The target was 5-hydroxyisourate hydrolase from bacteria.

Target sequence: MKRLTTHVLDTAKGKPGSNIKIELYSLQNGRELIKTLTTNSDGRTDEPLLEGDAFNHGQWELVFHVGNYFSETQNTDATMPFLDEIPLRFSISSDAHYHVPLLVSPWSYSTYRGS

Starting minibinder sequence: QDPTFEDLQSEKAFRFLRTAVEDGDALIEVRVYRFKGRDYVIINYYFATREDAEKRLAYLKENENAKDMLAIGEVKRDKEDPDYFYVSRLWGNV

The two are predicted to dock like this:
């Protein structure tokens, strides 16, 4: 079923990245905020970022707000964290499930199209 | 049908990530595997002493098992660089 989903893994502590704010933007006509969600205790969102009629081909951006998460959990600098907002820009070009996980520590991150 | 560490030893990881941890903690290595159509992550935490690796093992065991946190491995000496020890965390259904 066509949908957009994510999953946040805190690789420094080996646990889900919970209570992290995620913003979804469409980039089709400027940069338009479409949805704001927070990760649950499993590091997922309780609903897909896109599903049904909201799922459209085009350019998208997810912004993960990790700064406060790391400052509260790992004693990083709360005022000027190395990683604060992590933008991931990607294209949706088919009617499929797009899973875009974030593997993140205070010093680096990686994403890929999951399954 | 989640895999064990042993099941994934014969698989090829399709994504690697390495990072250092502040204050001389672990080198963190993340390997992503695809197994029977699902993705799994092994995180290896490397330390210069067995004592520090054992402290990380205790930390991982004390922290709550989320639904997708499948296993924690025992402390092992690294075969590639025997000056180092590591502990592993298996996360499922990424």
């Amino acid at each position: 079923m066509k949908r957009l989903t994510t999953h946040v893994l805190d690789t420094a502590k080996g646990k889900p990245g919970s209570n992290i704010k995620i913003e979804l933007y469409s980039l089709q006509n400027g940069r338009e905020l479409i949805k704001t969600l927070t990760t649950n205790s499993d590091g997922r969102t309780d609903e897909p970022l896109l599903e049904g009629d909201a799922f459209n081909h085009g350019q998208w951006e997810l912004v993960f707000h990790v700064g406060n998460y790391f400052s509260e959990t790992q004693n990083t600098d709360a005022t000027m964290p190395f990683l604060d907002e992590i933008p991931l820009r990607f294209s949706i070009s088919s009617d499929a499930h797009y899973h875009v996980p974030l593997l993140v520590s205070p010093w680096s991150y990686s994403t890929y199209r999951g399954s | 049908q989640d895999p064990t560490f042993e099941d994934l030893q014969s698989e090829k990881a399709f994504r690697f990530l390495r990072t250092a941890v502040e204050d001389g903690d672990a080198l963190i290595e993340v390997r992503v595997y695809r197994f029977k159509g699902r993705d799994y992550v092994i995180i290896n935490y490397y330390f210069a002493t067995r004592e520090d690796a054992e402290k990380r093992l205790a930390y991982l065991k004390e922290n709550e098992n989320a639904k997708d946190m499948l296993a924690i491995g025992e402390v092992k000496r690294d075969k590639e660089d025997p000056d180092y020890f590591y502990v592993s965390r298996l996360w499922g259904n990424v």

All structures and binding outcomes here were computed from models of the complex, and none was measured.

## Candidate 1: L17Q/A26M

In the binder's first strand, L17 only grazed target S108, Y109 and S110, while A26, in the second, had no steady contact. Compared with the starting design, L17Q/A26M was predicted to enhance affinity, and it became the working design. Q17 hydrogen-bonded to S108 and the Y109 backbone, and binder T19 and I28 gained packing against target W107. M26 made no lasting contact, so glutamine was the likelier contributor, though it was not tested alone.

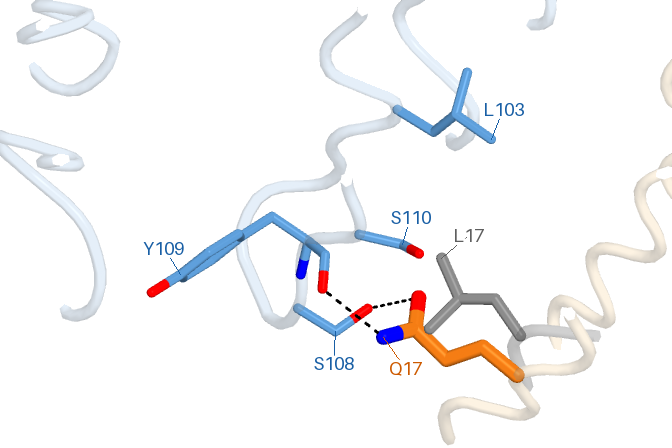
L17Q beside target L103, S108, Y109 and S110, with the old side chain gray, the new one orange and target residues blue. In every panel, a dashed line is a polar contact in that particular model; the text follows the consensus of the predictions, so the two can differ.

## Candidate 2: V30T

Binder V30, in the second strand, rested against target T11. With V30T, the modeled complex seemed more loosely bound, so valine stayed. Threonine still touched T11, but binder R15 and T19 lost hydrogen bonds to the target. Since the two side chains are similar in size, the site probably preferred a nonpolar one.

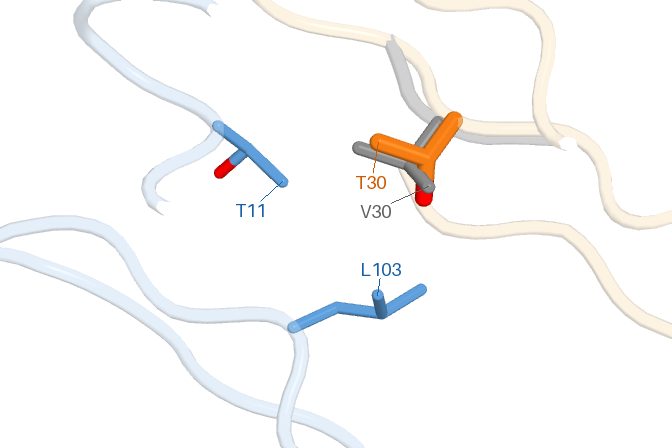
V30T beside target T11 and L103.

## Candidate 3: T19E/D68E

The binder's first-strand T19 lay against target W107 and S108, hydrogen-bonding to the latter, and its loop residue D68 formed a salt bridge with target R44. When T19E/D68E went in, predicted affinity held, and the pair was not kept. E68 preserved the bridge and E19 bonded to target S105 and S108, but lost packing on W107 may have offset any gain.

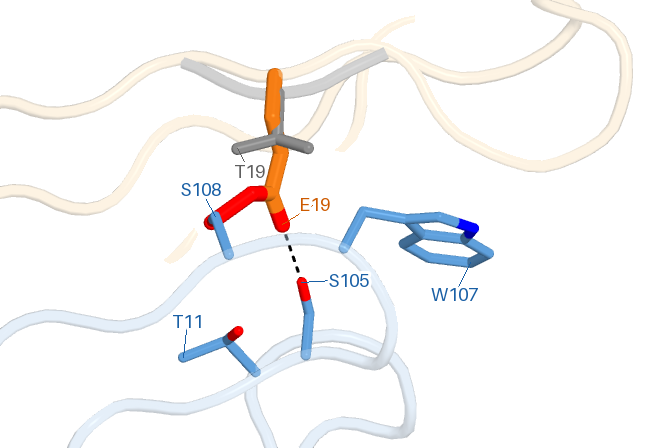
T19E among target T11, S105, W107 and S108.

## Candidate 4: D78S

D78 sat in a binder loop without consistent target contact. Once D78S was made, the binder was expected to grip about as tightly as the working design. Serine did not engage the target either, which probably explained the result, and D78 remained.

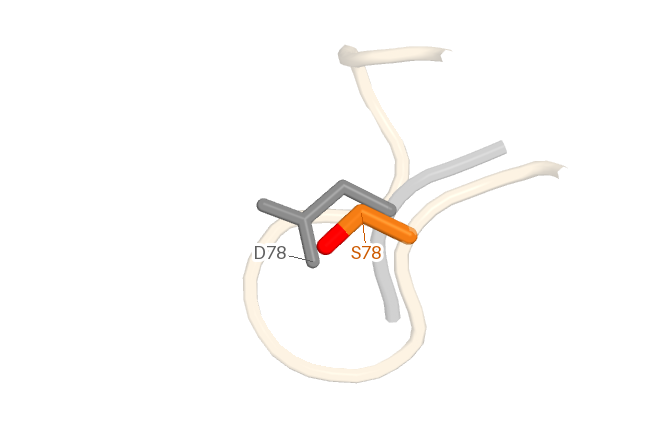
D78S, with no target residue near enough to draw.

## Candidate 5: V30W

This replacement put tryptophan where binder V30 met target T11. Compared with the working design, V30W was predicted to reduce affinity and was dropped. The ring touched target T11, L103 and S110, but binder Q17 lost its backbone bond and T19 its packing. The extra bulk apparently disturbed the first strand.

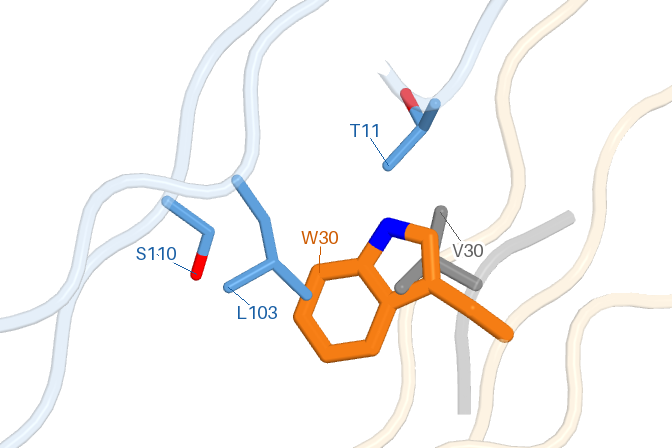
V30W beside target T11, L103 and S110.

## Candidate 6: R89Y

In the working design, fifth-strand R89 merely brushed target G14. With R89Y, the modeled complex seemed more tightly bound, and the replacement was carried forward. Tyrosine packed against G14 and hydrogen-bonded to its backbone. Glycine leaves its backbone accessible, which plausibly suited a neutral polar partner able to settle against it.

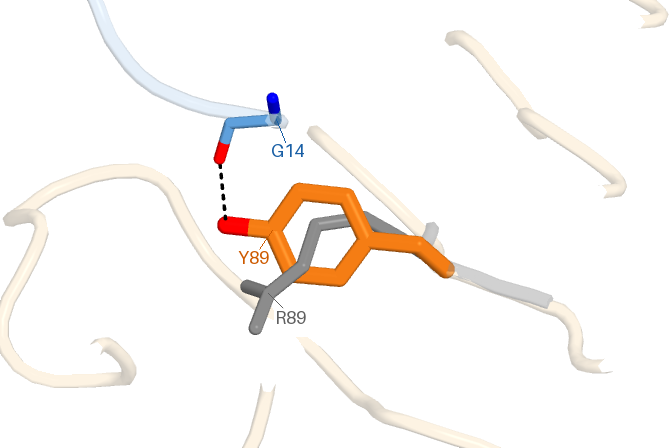
R89Y next to target G14.

## Candidate 7: D39T/Y59W

Binder D39, in the third strand, hydrogen-bonded to target S115, while Y59, in the second helix, leaned on target K13 and bonded to its backbone. With D39T/Y59W installed, computed affinity stayed level, and neither was adopted. T39 touched target G114 and bonded to S115 through its own backbone, while W59 kept only the packing on K13. New packing elsewhere may have balanced the lost polar contacts.

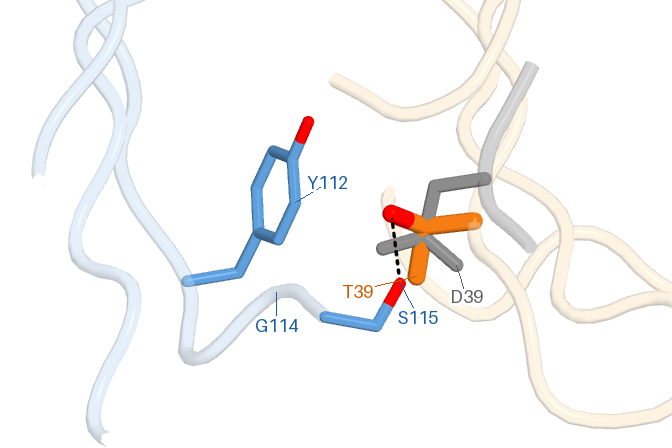
D39T near target Y112, G114 and S115.

## Candidate 8: Y45F

The binder's third-strand Y45 hydrogen-bonded to the backbone of target T11. After Y45F, the binder was expected to grip more loosely than the working design, so tyrosine stayed. Phenylalanine packed against target A12 but lacked the hydroxyl for that bond, and binder Y59 also lost its bond to target K13. Packing seemed a poor substitute for satisfying this loop's backbone.

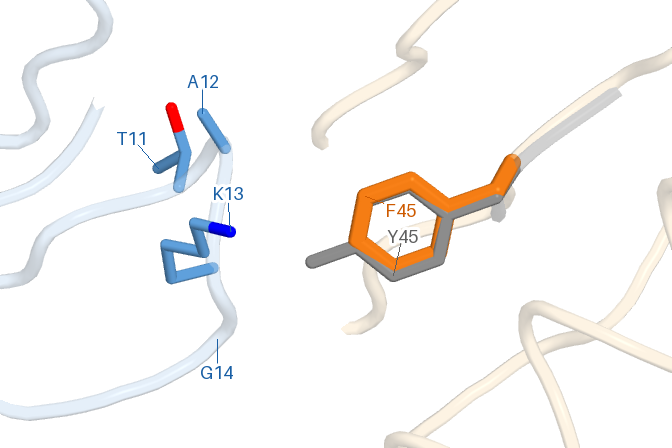
Y45F beside target T11, A12, K13 and G14.

## Candidate 9: E64I/Y89Q

Binder loop residue E64 had no stable target contact, whereas Y89 touched and hydrogen-bonded to target G14. E64I/Y89Q was predicted to enhance affinity greatly, and it became the working design. Q89 retained both interactions, I64 added packing on G14, and binder A66 met target P16. A nonpolar residue at 64 and a slimmer one at 89 may have fitted this stretch more closely, but their contributions could not be separated.

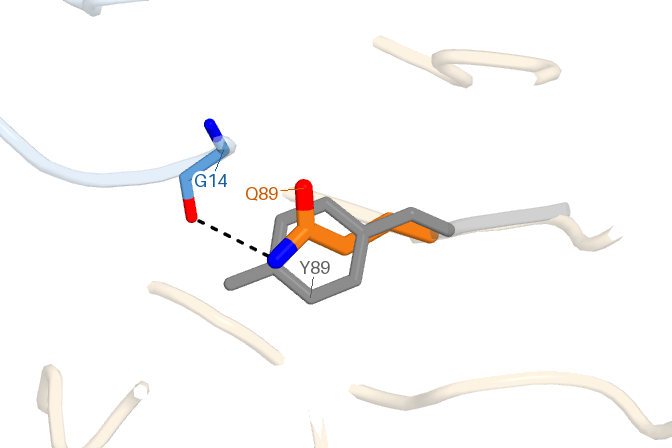
Y89Q next to target G14.

## Candidate 10: R56D

From the binder's second helix, R56 hydrogen-bonded to the backbone of target A12. With R56D, the complex looked more loosely bound in the model, and arginine was retained. Aspartate made no steady contact, presumably because it was too short and could not donate a hydrogen bond to a backbone carbonyl.

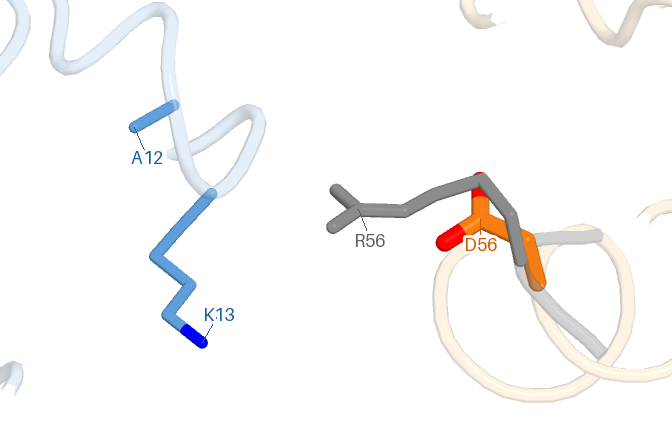
R56D near target A12 and K13.

## Candidate 11: Q17L/Q89V

Binder Q17 hydrogen-bonded to target S108 and Y109, and binder Q89 to target G14. When Q17L/Q89V was introduced, predicted affinity fell, so both glutamines stayed. Leucine offered only packing, valine lost touch with the target, and binder Y45 lost its bond to G14. This suggested that the polar contacts mattered, without showing which position mattered more.

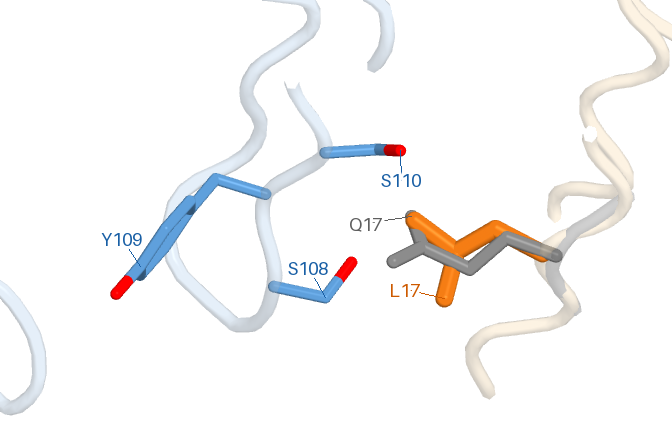
Q17L beside target S108, Y109 and S110.

## Candidate 12: N93M

Near the binder's C-terminus, N93 bonded through its backbone to target R44. Once N93M was made, the predicted grip roughly matched that of the working design, which was left unchanged. Methionine lay against target H7 and L9, and its backbone bonded to target H99 instead. The tail seemed to have traded one arrangement for a comparable one.

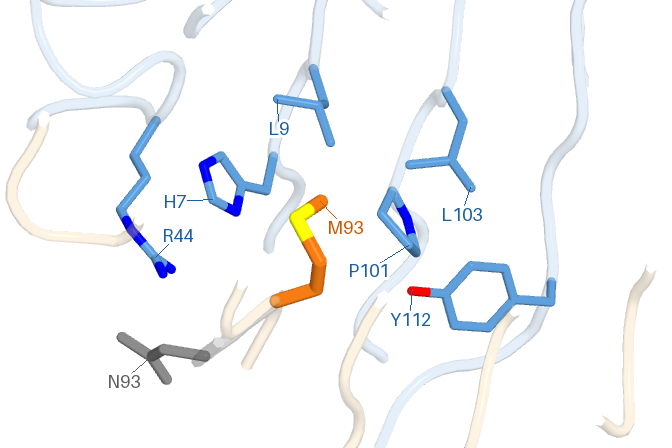
N93M among target H7, L9, R44, P101, L103 and Y112.

## Candidate 13: V30Y/V41I

Binder V30 touched target T11, and V41, in the binder's third strand, touched target L103. Relative to the working design, V30Y/V41I was predicted to lower affinity and was set aside. Both new residues contacted L103 and Y30 bonded to target S110, but binder T19 and Y45 lost contacts. Crowding at 30 would agree with V30W, although I41 could have contributed.

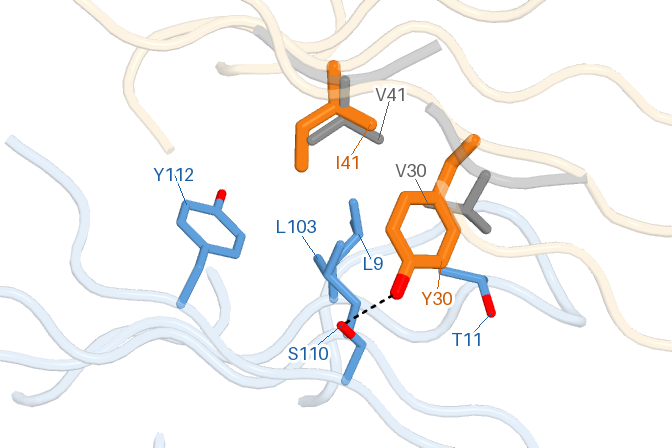
V30Y/V41I among target L9, T11, L103, S110 and Y112.

## Candidate 14: I43Y

I43, in the binder's third strand, sat against target T11. With I43Y, the modeled complex seemed far more loosely bound, and isoleucine stayed. Tyrosine spread across target L9, T11 and G14, while hydrogen bonds from binder R15 to target S110 and from binder Y45 to G14 disappeared. The ring was probably too large to fit without displacing these partners.

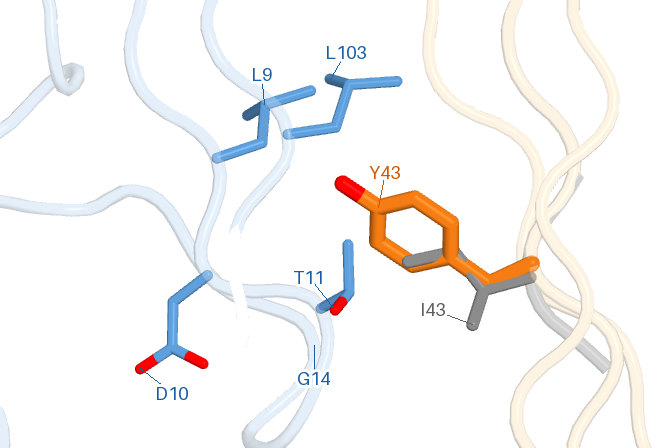
I43Y among target L9, D10, T11, G14 and L103.

## Candidate 15: R56S/Y59Q

Binder R56 and Y59 hydrogen-bonded to the backbones of target A12 and K13, respectively. When R56S/Y59Q entered the helix, computed affinity dropped, and the pair was discarded. Serine had no lasting contact, and glutamine only rested against K13. Losing these backbone bonds was the likely cost, consistent with R56D.

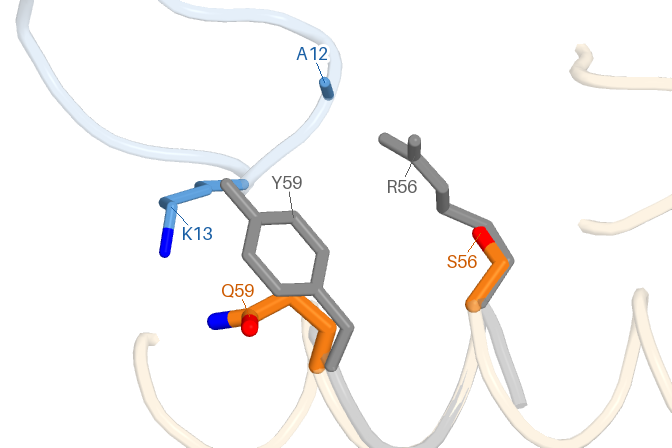
R56S/Y59Q near target A12 and K13, with the old binder overlaid on the new pose.

## Candidate 16: N93Y

Tyrosine replaced binder N93, whose backbone bonded to target R44. After N93Y, the binder was expected to hold on about as tightly as the working design, and asparagine remained. Y93 kept the bond and added packing on R44. As with methionine, a bond made through the backbone probably left the side chain's identity less important.

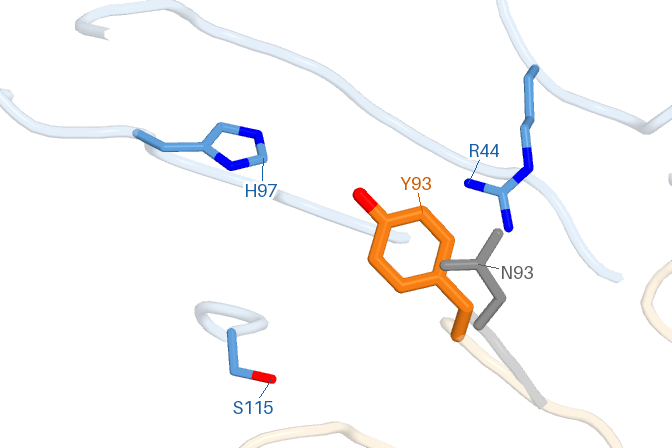
N93Y near target R44, H97 and S115.

## The resulting design

The best design was candidate 9, which carried L17Q/A26M/E64I/R89Q relative to the start and was predicted to bind far more tightly, with a confidently modeled interface.

Final sequence: QDPTFEDLQSEKAFRFQRTAVEDGDMLIEVRVYRFKGRDYVIINYYFATREDAEKRLAYLKENINAKDMLAIGEVKRDKEDPDYFYVSQLWGNV

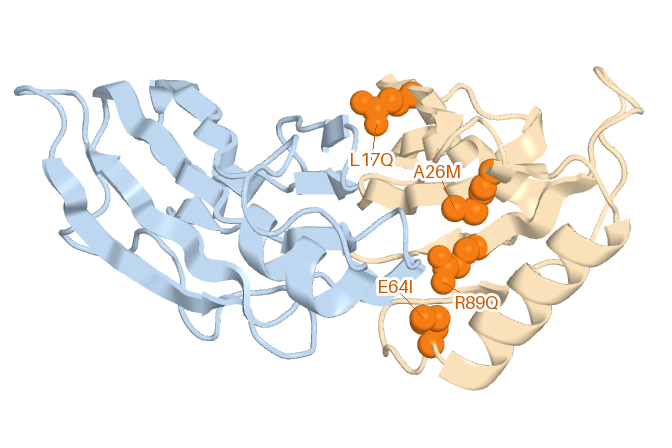
The final complex, with the target pale blue, the binder pale orange and side chains that differ from the start as orange spheres.

## What this target wanted

The predictions favored a binder that hydrogen-bonded to the target backbone from T11 to G14, using tyrosines at 45 and 59, a long donor such as arginine at 56, and a neutral polar residue at 89. The largest gain paired glutamine at 89 with nonpolar isoleucine at 64. Glutamine at 17 appeared to suit target S108 and Y109, though positions 17, 59 and 64 were changed only alongside others.

Against target T11, the models favored aliphatic side chains, with valine at binder position 30 and isoleucine at 43, while the replacements at 78 and 93 made little difference. They disfavored threonine at 30, aromatic rings at 30 or 43, removing the hydroxyl at 45 and shortening the side chain at 56.